# Mutations in a minibinder against a phasin family protein

A helical surface that mixes hydrophobic side chains with amides and charges poses a double problem: a binder must cover the nonpolar patches without leaving the polar groups between them cut off from water and unpaired. Here that surface belongs to a phasin family protein from Candidatus Accumulibacter contiguus, and the binder is a helical minibinder of 77 residues. All structures and binding outcomes below are computed, and none is measured.

Target sequence: MEVEMSPVQTEQTGPTDMLPFAKKILELMQYDPSTRIKEFLDLCHEAAPQLGFDRAKLVCEFQERNLGSLQVAAKREGQLAEMACARQREFMANSIADAQRASAEMLRPGTPMDIAARYAEYLKQSWTKAIEESRAIGEEVGATQTNVSQILFNRANDFLDEINDLIAETKLTH

Starting binder sequence: SFAKKFSKDKSKDENIREAFDFQREKFEELAAASGGGGGENFDEMARAILAKKEKIVERLKEIDNPKVFYFLLLLLL

Structure prediction before any mutation:
Amino acid sequence: MEVEMSPVQTEQTGPTDMLPFAKKILELMQYDPSTRIKEFLDLCHEAAPQLGFDRAKLVCEFQERNLGSLQVAAKREGQLAEMACARQREFMANSIADAQRASAEMLRPGTPMDIAARYAEYLKQSWTKAIEESRAIGEEVGATQTNVSQILFNRANDFLDEINDLIAETKLTH
Amino acid sequence: SFAKKFSKDKSKDENIREAFDFQREKFEELAAASGGGGGENFDEMARAILAKKEKIVERLKEIDNPKVFYFLLLLLL
């Protein structure tokens, strides 16, 4: 009956009603990495009557677990930053000590060629130490990225299992 | 910009496809940043997650309620 399909003209209105909602969702996911909790709760309030209270509560629990994993990942990044700072301070202290030793070596008696050789050796050692420090930091960054990726992918996999079960159990009856 | 990609003139399938295109781009950015051997393991994990998401979204299309559909789609993306 075409008349019963006329509220389906709301399909064009329905897509219009969906468009602002879909745009907001997409912006939260793609553009605002610091997703605001208030905005997420507003979306939950719009969906909760349709899901039912029990399923909405489960989704909130899933999101709490997601947040927990993000917090652990952020802690690992913070630990990397703390470790990098500690390495920098130690590297600078060692570099200062090396410069003091090199200065003392320049003052020891020797031919101009002897003095030049001492300076060249100091430069080679300093360059080698700088390259090694850069490599060591790179290793720490790589290890942290692997750890954070594992945390996030493990949670993503568990979350997808949780959502898949939710979808299988979701049924809207009139 | 973003918002323009999700317009009222697009079907569910187009919106889903565009959302997955954005997800794939994000995973590719992360893979490039990870580098080395970790990059290859990352690629495998990312592909597995994306494949699982695709299967779940196909089930999600069976949901008639538009607000529930878009909310659950948000959770997957």

Each variant is made from, and compared with, the working design, meaning the best binder so far. Mutated residues always belong to the binder.

## Isoleucine in place of Lys52

Lys52, in binder helix 2, hydrogen-bonds to target Asn157, lies against Leu160 and forms a salt bridge with Asp161. The isoleucine variant shows reduced predicted binding and is set aside. It has no reliably modelled position on the target. Isoleucine can make neither polar interaction, which probably accounts for the loss.

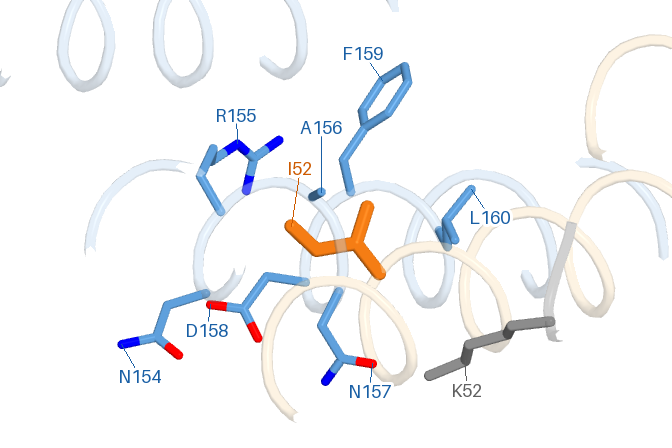
Isoleucine (orange) in place of Lys52 (gray), overlaid on the earlier pose, with target residues including Asn157 and Leu160 in blue. These views use one predicted model apiece and draw its polar contacts as dashes; the discussion ignores those that don't recur across predictions.

## Lysine in place of Ile49

Ile49, also in helix 2, sits among target Phe153, Ala156, Asn157 and Leu160. The predicted consequence of lysine here is weakened binding, so isoleucine stays. No dependable bound arrangement emerges, plausibly because burying a charge in this largely nonpolar patch is costly.

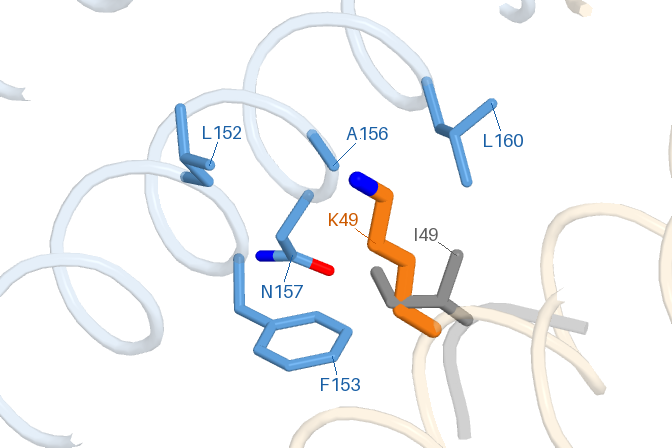
Lysine in place of Ile49, overlaid on the earlier pose, with target Phe153, Ala156, Asn157 and Leu160.

## Lysine in place of Leu75

Leu75, in helix 3, contacts target Phe40, Val59, Gln63, Phe159 and Ile163. Against the working design, the lysine variant is predicted to bind more weakly and is dropped. Its placement is uncertain. The likely difficulty is that this mostly hydrophobic pocket offers no acidic partner for a positive charge.

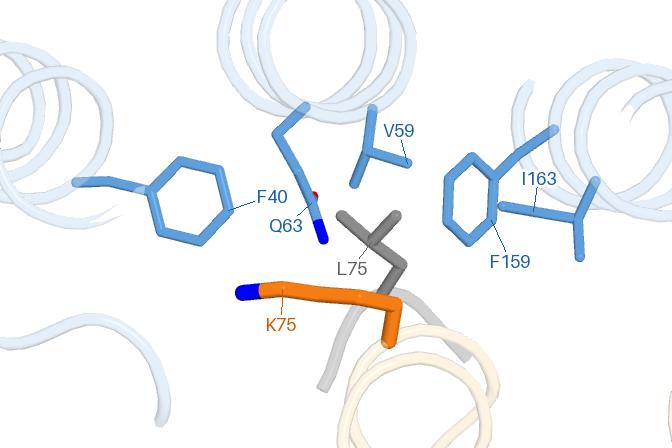
Lysine in place of Leu75, with target Phe40, Val59, Gln63, Phe159 and Ile163.

## Serine in place of Arg59

Arg59, late in helix 2, hydrogen-bonds to target Asn164. The computed effect of serine on binding is an improvement, and this variant becomes the working design. Ser59 only grazes target Asn164, Ile167 and Lys171, but the binder shifts and its Ala3 meets target Glu39. Removing the long arginine may let the helices settle more favorably.

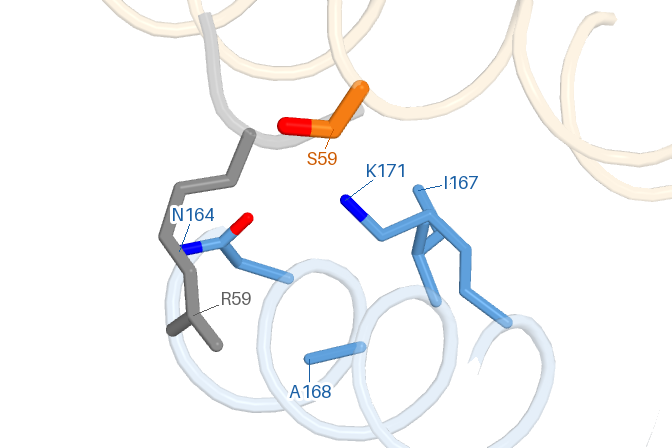
Serine in place of Arg59, with target Asn164, Ile167, Ala168 and Lys171.

## Phenylalanine in place of Leu74

In the shifted pose, Leu74 of helix 3 rests on target Glu39, Phe40 and Leu43. The phenylalanine variant shows greatly improved predicted binding and is carried forward. Phe74 keeps those neighbors and adds target Arg36, through packing and a backbone hydrogen bond. Elsewhere, binder Phe42 gains target Phe21, while binder Ala3 and Phe27 lose target Glu39 and Leu28, respectively. The broader ring probably covers this stretch of helix more fully than leucine does.

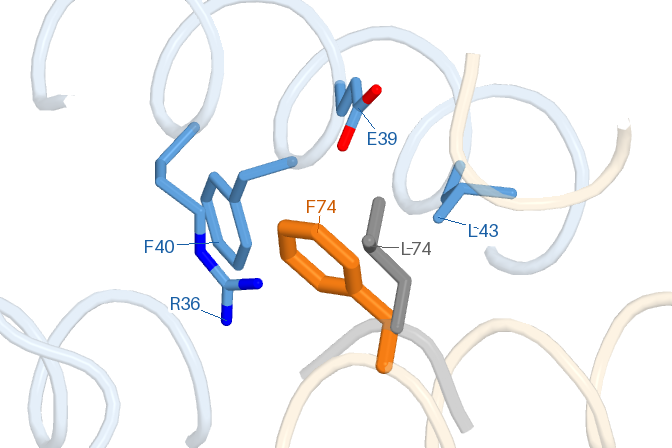
Phenylalanine in place of Leu74, with target Arg36, Glu39, Phe40 and Leu43.

## Tyrosine in place of Phe27

Phe27, in helix 1, makes only glancing contact with target Phe153. The predicted consequence of tyrosine is roughly preserved binding, and the working design stands. Tyr27 leans on target Leu28, while binder Leu30 loses target Ile25, so gain and loss may cancel.

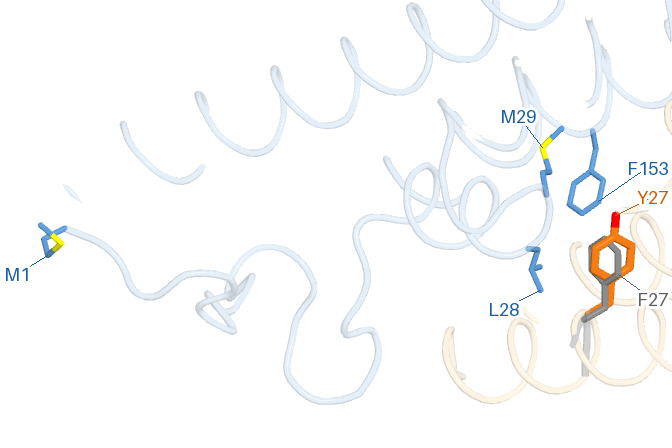
Tyrosine in place of Phe27, with target Leu28, Met29 and Phe153.

## Glutamine in place of Met45, phenylalanine in place of Leu50 and lysine in place of Asp64

Met45, in helix 2, lies against target Phe153, whereas Leu50 in the same helix and Asp64 in the following loop have no persistent target contact. Compared with the working design, this variant has stronger predicted binding, and all three mutations are kept. Gln45 retains target Phe153 and adds a hydrogen bond to Gln150, while binder Phe50 and Lys64 stay off the interface. The new bond is a plausible contributor, but no mutation is tested alone.

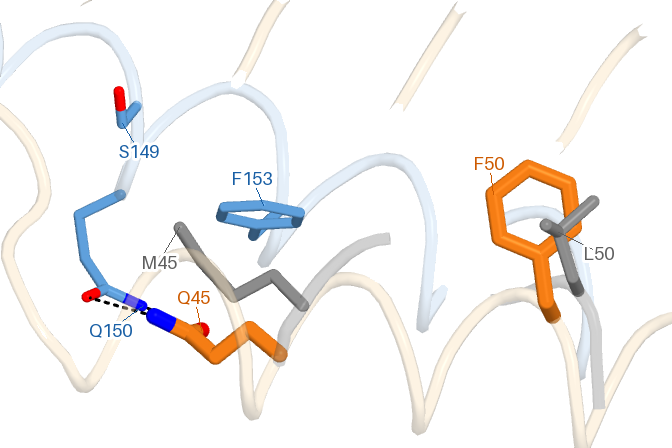
Glutamine in place of Met45 and phenylalanine in place of Leu50, with target Ser149, Gln150 and Phe153.

## Arginine in place of Phe2

Phe2, in the N-terminal loop, has no lasting contact with the target. The computed effect of arginine on binding is a large reduction, and the mutation is rejected. Arg2 does not engage the target either, so the contacts leave this result unexplained.

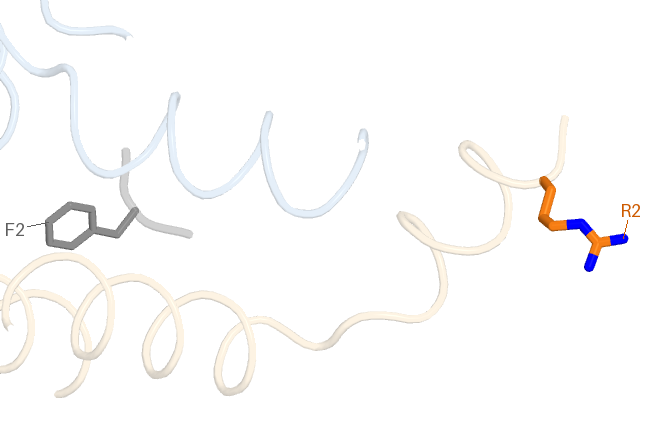
Arginine in place of Phe2, with the earlier binder overlaid on the new pose and no target residue near enough to draw.

## Arginine in place of Phe2, leucine in place of Phe27 and serine in place of Asn65

Phe2 is off the interface, Phe27 now rests on target Phe153, and Asn65, in the loop before helix 3, touches and hydrogen-bonds to target Gln50. The variant shows essentially unchanged predicted binding and is not adopted. Ser65 keeps both interactions, while Arg2 and Leu27 have no stable target partner. The contacts do not reveal why Arg2 is tolerated in this combination.

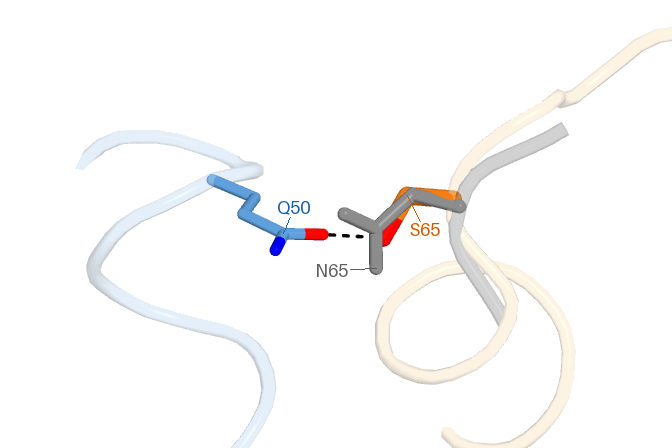
Serine in place of Asn65 within the combined variant, with target Gln50.

## Serine in place of Asn65

This variant changes only Asn65, the loop partner of target Gln50. The expected consequence is preserved binding, and asparagine remains. Ser65 again touches and hydrogen-bonds to Gln50, suggesting that a hydroxyl serves about as well as an amide here.

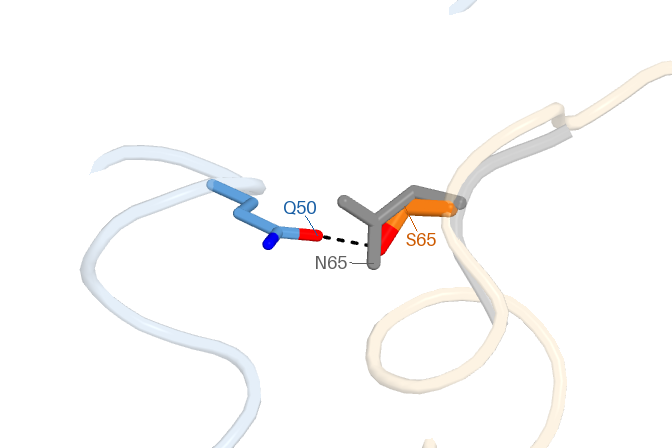
Serine in place of Asn65, with target Gln50.

## Arginine in place of Lys26

Lys26, in helix 1, makes no sustained target contact. Relative to the working design, the arginine variant is about equivalent in predicted binding and is not retained. Arg26 just brushes target Met29, and conserving the charge at a peripheral position probably changes little.

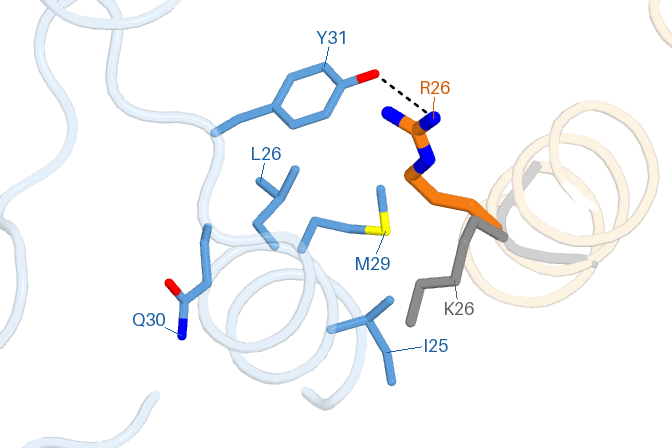
Arginine in place of Lys26, with target residues including Ile25, Met29 and Gln30.

## Leucine in place of Ala19, isoleucine in place of Phe42 and phenylalanine in place of Ile56

Ala19, in helix 1, has no regular target partner. In helix 2, Phe42 contacts target Ser149 and Phe153, and Ile56 contacts target Leu160 and Asn164. The combined effect on predicted binding is a large reduction, and the variant is discarded. It cannot be placed reliably on the target. Lost aromatic packing at position 42, or crowding at 19 or 56, could be responsible, but these effects cannot be separated.

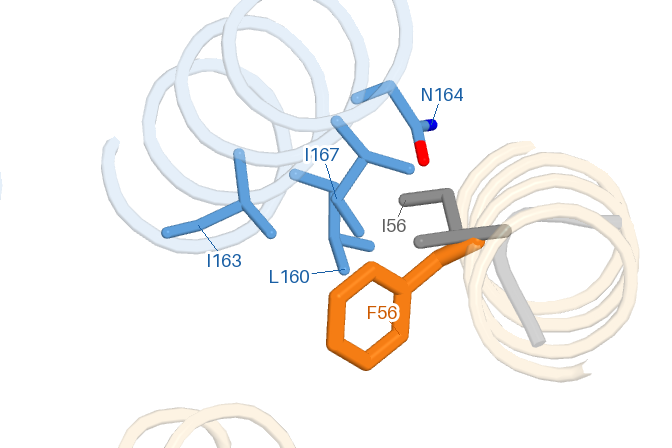
Phenylalanine in place of Ile56, with target Leu160, Ile163, Asn164 and Ile167.

## Asparagine in place of Leu75

Leu75 now sits against target Phe40, Val59, Phe159 and Ile163. The asparagine variant shows little change in predicted binding, and leucine stays. Asn75 keeps target Phe40 and hydrogen-bonds to Gln63. Binder Ser59 also gains a hydrogen bond to target Lys171, and binder Leu72 reaches target Leu166. These additions may offset the lost packing, and they suggest that lysine's earlier penalty reflects its charge or length more than polarity itself.

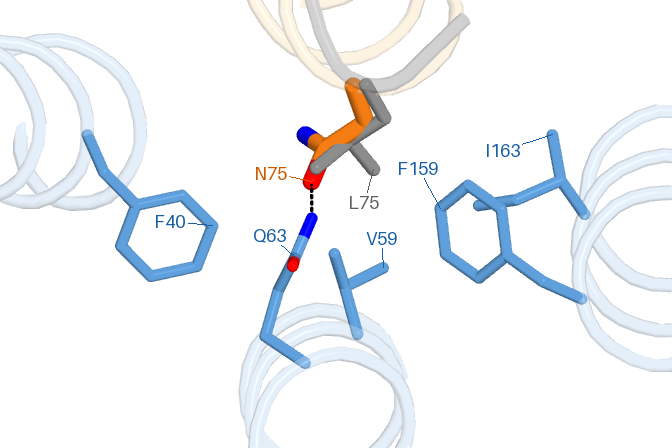
Asparagine in place of Leu75, with target Phe40, Val59, Gln63, Phe159 and Ile163.

## Valine in place of Ile49, glutamine in place of Glu62 and tyrosine in place of Leu76

Ile49 occupies the patch formed by target Phe153, Ala156, Asn157 and Leu160. Glu62, ending helix 2, forms a salt bridge with target Lys171, and Leu76, in helix 3, touches target Ile163. The predicted consequence of these mutations is greatly weakened binding, and none is kept.

Val49 holds target Phe153 and meets Met29 but loses the rest of its patch. Gln62 trades the salt bridge for a hydrogen bond, and Tyr76 disengages. Binder Gln45 loses its bond to target Gln150, and binder Lys67 parts from target Glu46. New packing elsewhere, on target Ile25, Leu166 and Ile167, apparently fails to compensate, though no single mutation can be blamed.

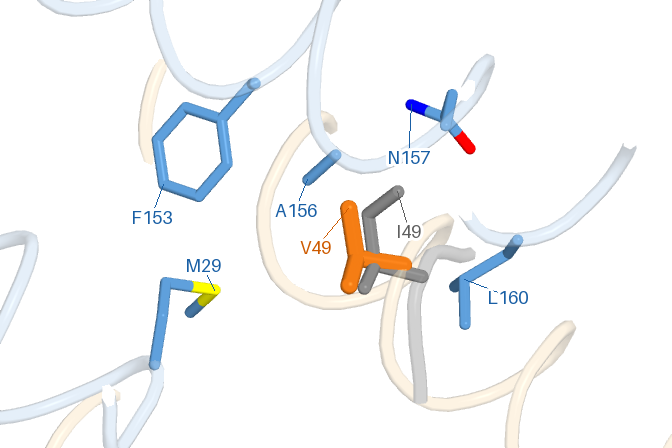
Valine in place of Ile49, with target Met29, Phe153, Ala156, Asn157 and Leu160.

## Phenylalanine in place of Ala46, arginine in place of Lys52 and methionine in place of Val68

In helix 2, Ala46 touches target Phe153, and Lys52 engages target Asn157, Leu160 and Asp161. Val68, in helix 3, meets target Gln50 and Leu51. Against the working design, this variant is predicted to bind far more weakly and is dropped. All those contacts persist, Arg52 adds a hydrogen bond to the backbone of target Asn157, and binder Leu72 gains target Leu166. The contacts therefore do not explain the loss, although strain from three larger side chains is possible.

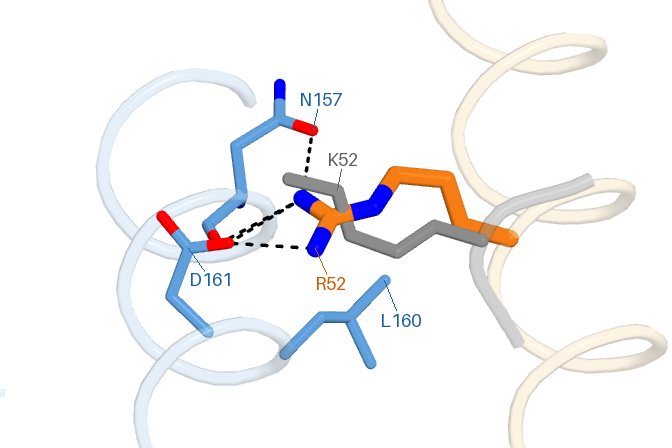
Arginine in place of Lys52, with target Asn157, Leu160 and Asp161.

## The resulting design

The best design overall carries glutamine in place of Met45, phenylalanine in place of Leu50, serine in place of Arg59, lysine in place of Asp64 and phenylalanine in place of Leu74. Its predicted binding is far better than that of the starting design, and its interface is modelled with confidence.

Final binder sequence: SFAKKFSKDKSKDENIREAFDFQREKFEELAAASGGGGGENFDEQARAIFAKKEKIVESLKEIKNPKVFYFLLFLLL

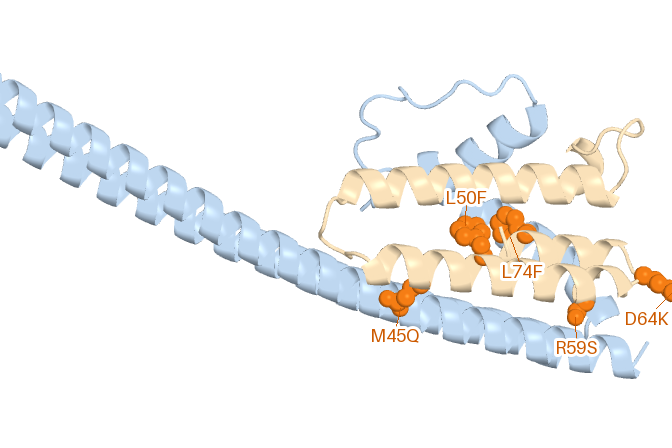
The final complex, with the target in pale blue, the binder in pale orange and side chains that differ from the start as orange spheres.

## What this target wants from a binder

The predictions favor hydrophobic faces on binder helices 2 and 3, bordered by matched polar groups. On helix 2, they favor isoleucine at 49 between target Phe153 and Leu160, and lysine at 52 for target Asn157 and Asp161. Binder Phe42, Gln45, Ala46, Ile56 and Glu62 extend this face, though they are tested only in combinations. At 59, a small serine is preferred to arginine.

On helix 3, the clearest predicted gain comes from an aromatic ring at 74, against target Arg36, Glu39, Phe40 and Leu43. Binder Phe71, never mutated, packs broadly alongside it. Position 75 accepts leucine or a neutral asparagine that reaches target Gln63, and loop position 65 accepts asparagine or serine as a partner for target Gln50.

The predictions disfavor lysine at 49 or 75, isoleucine at 52 and arginine alone at 2. They also disfavor enlarging 46, 52 and 68 together, and the tested combinations that disturb 42 and 56 or 49, 62 and 76. Added contacts do not by themselves ensure better predicted binding.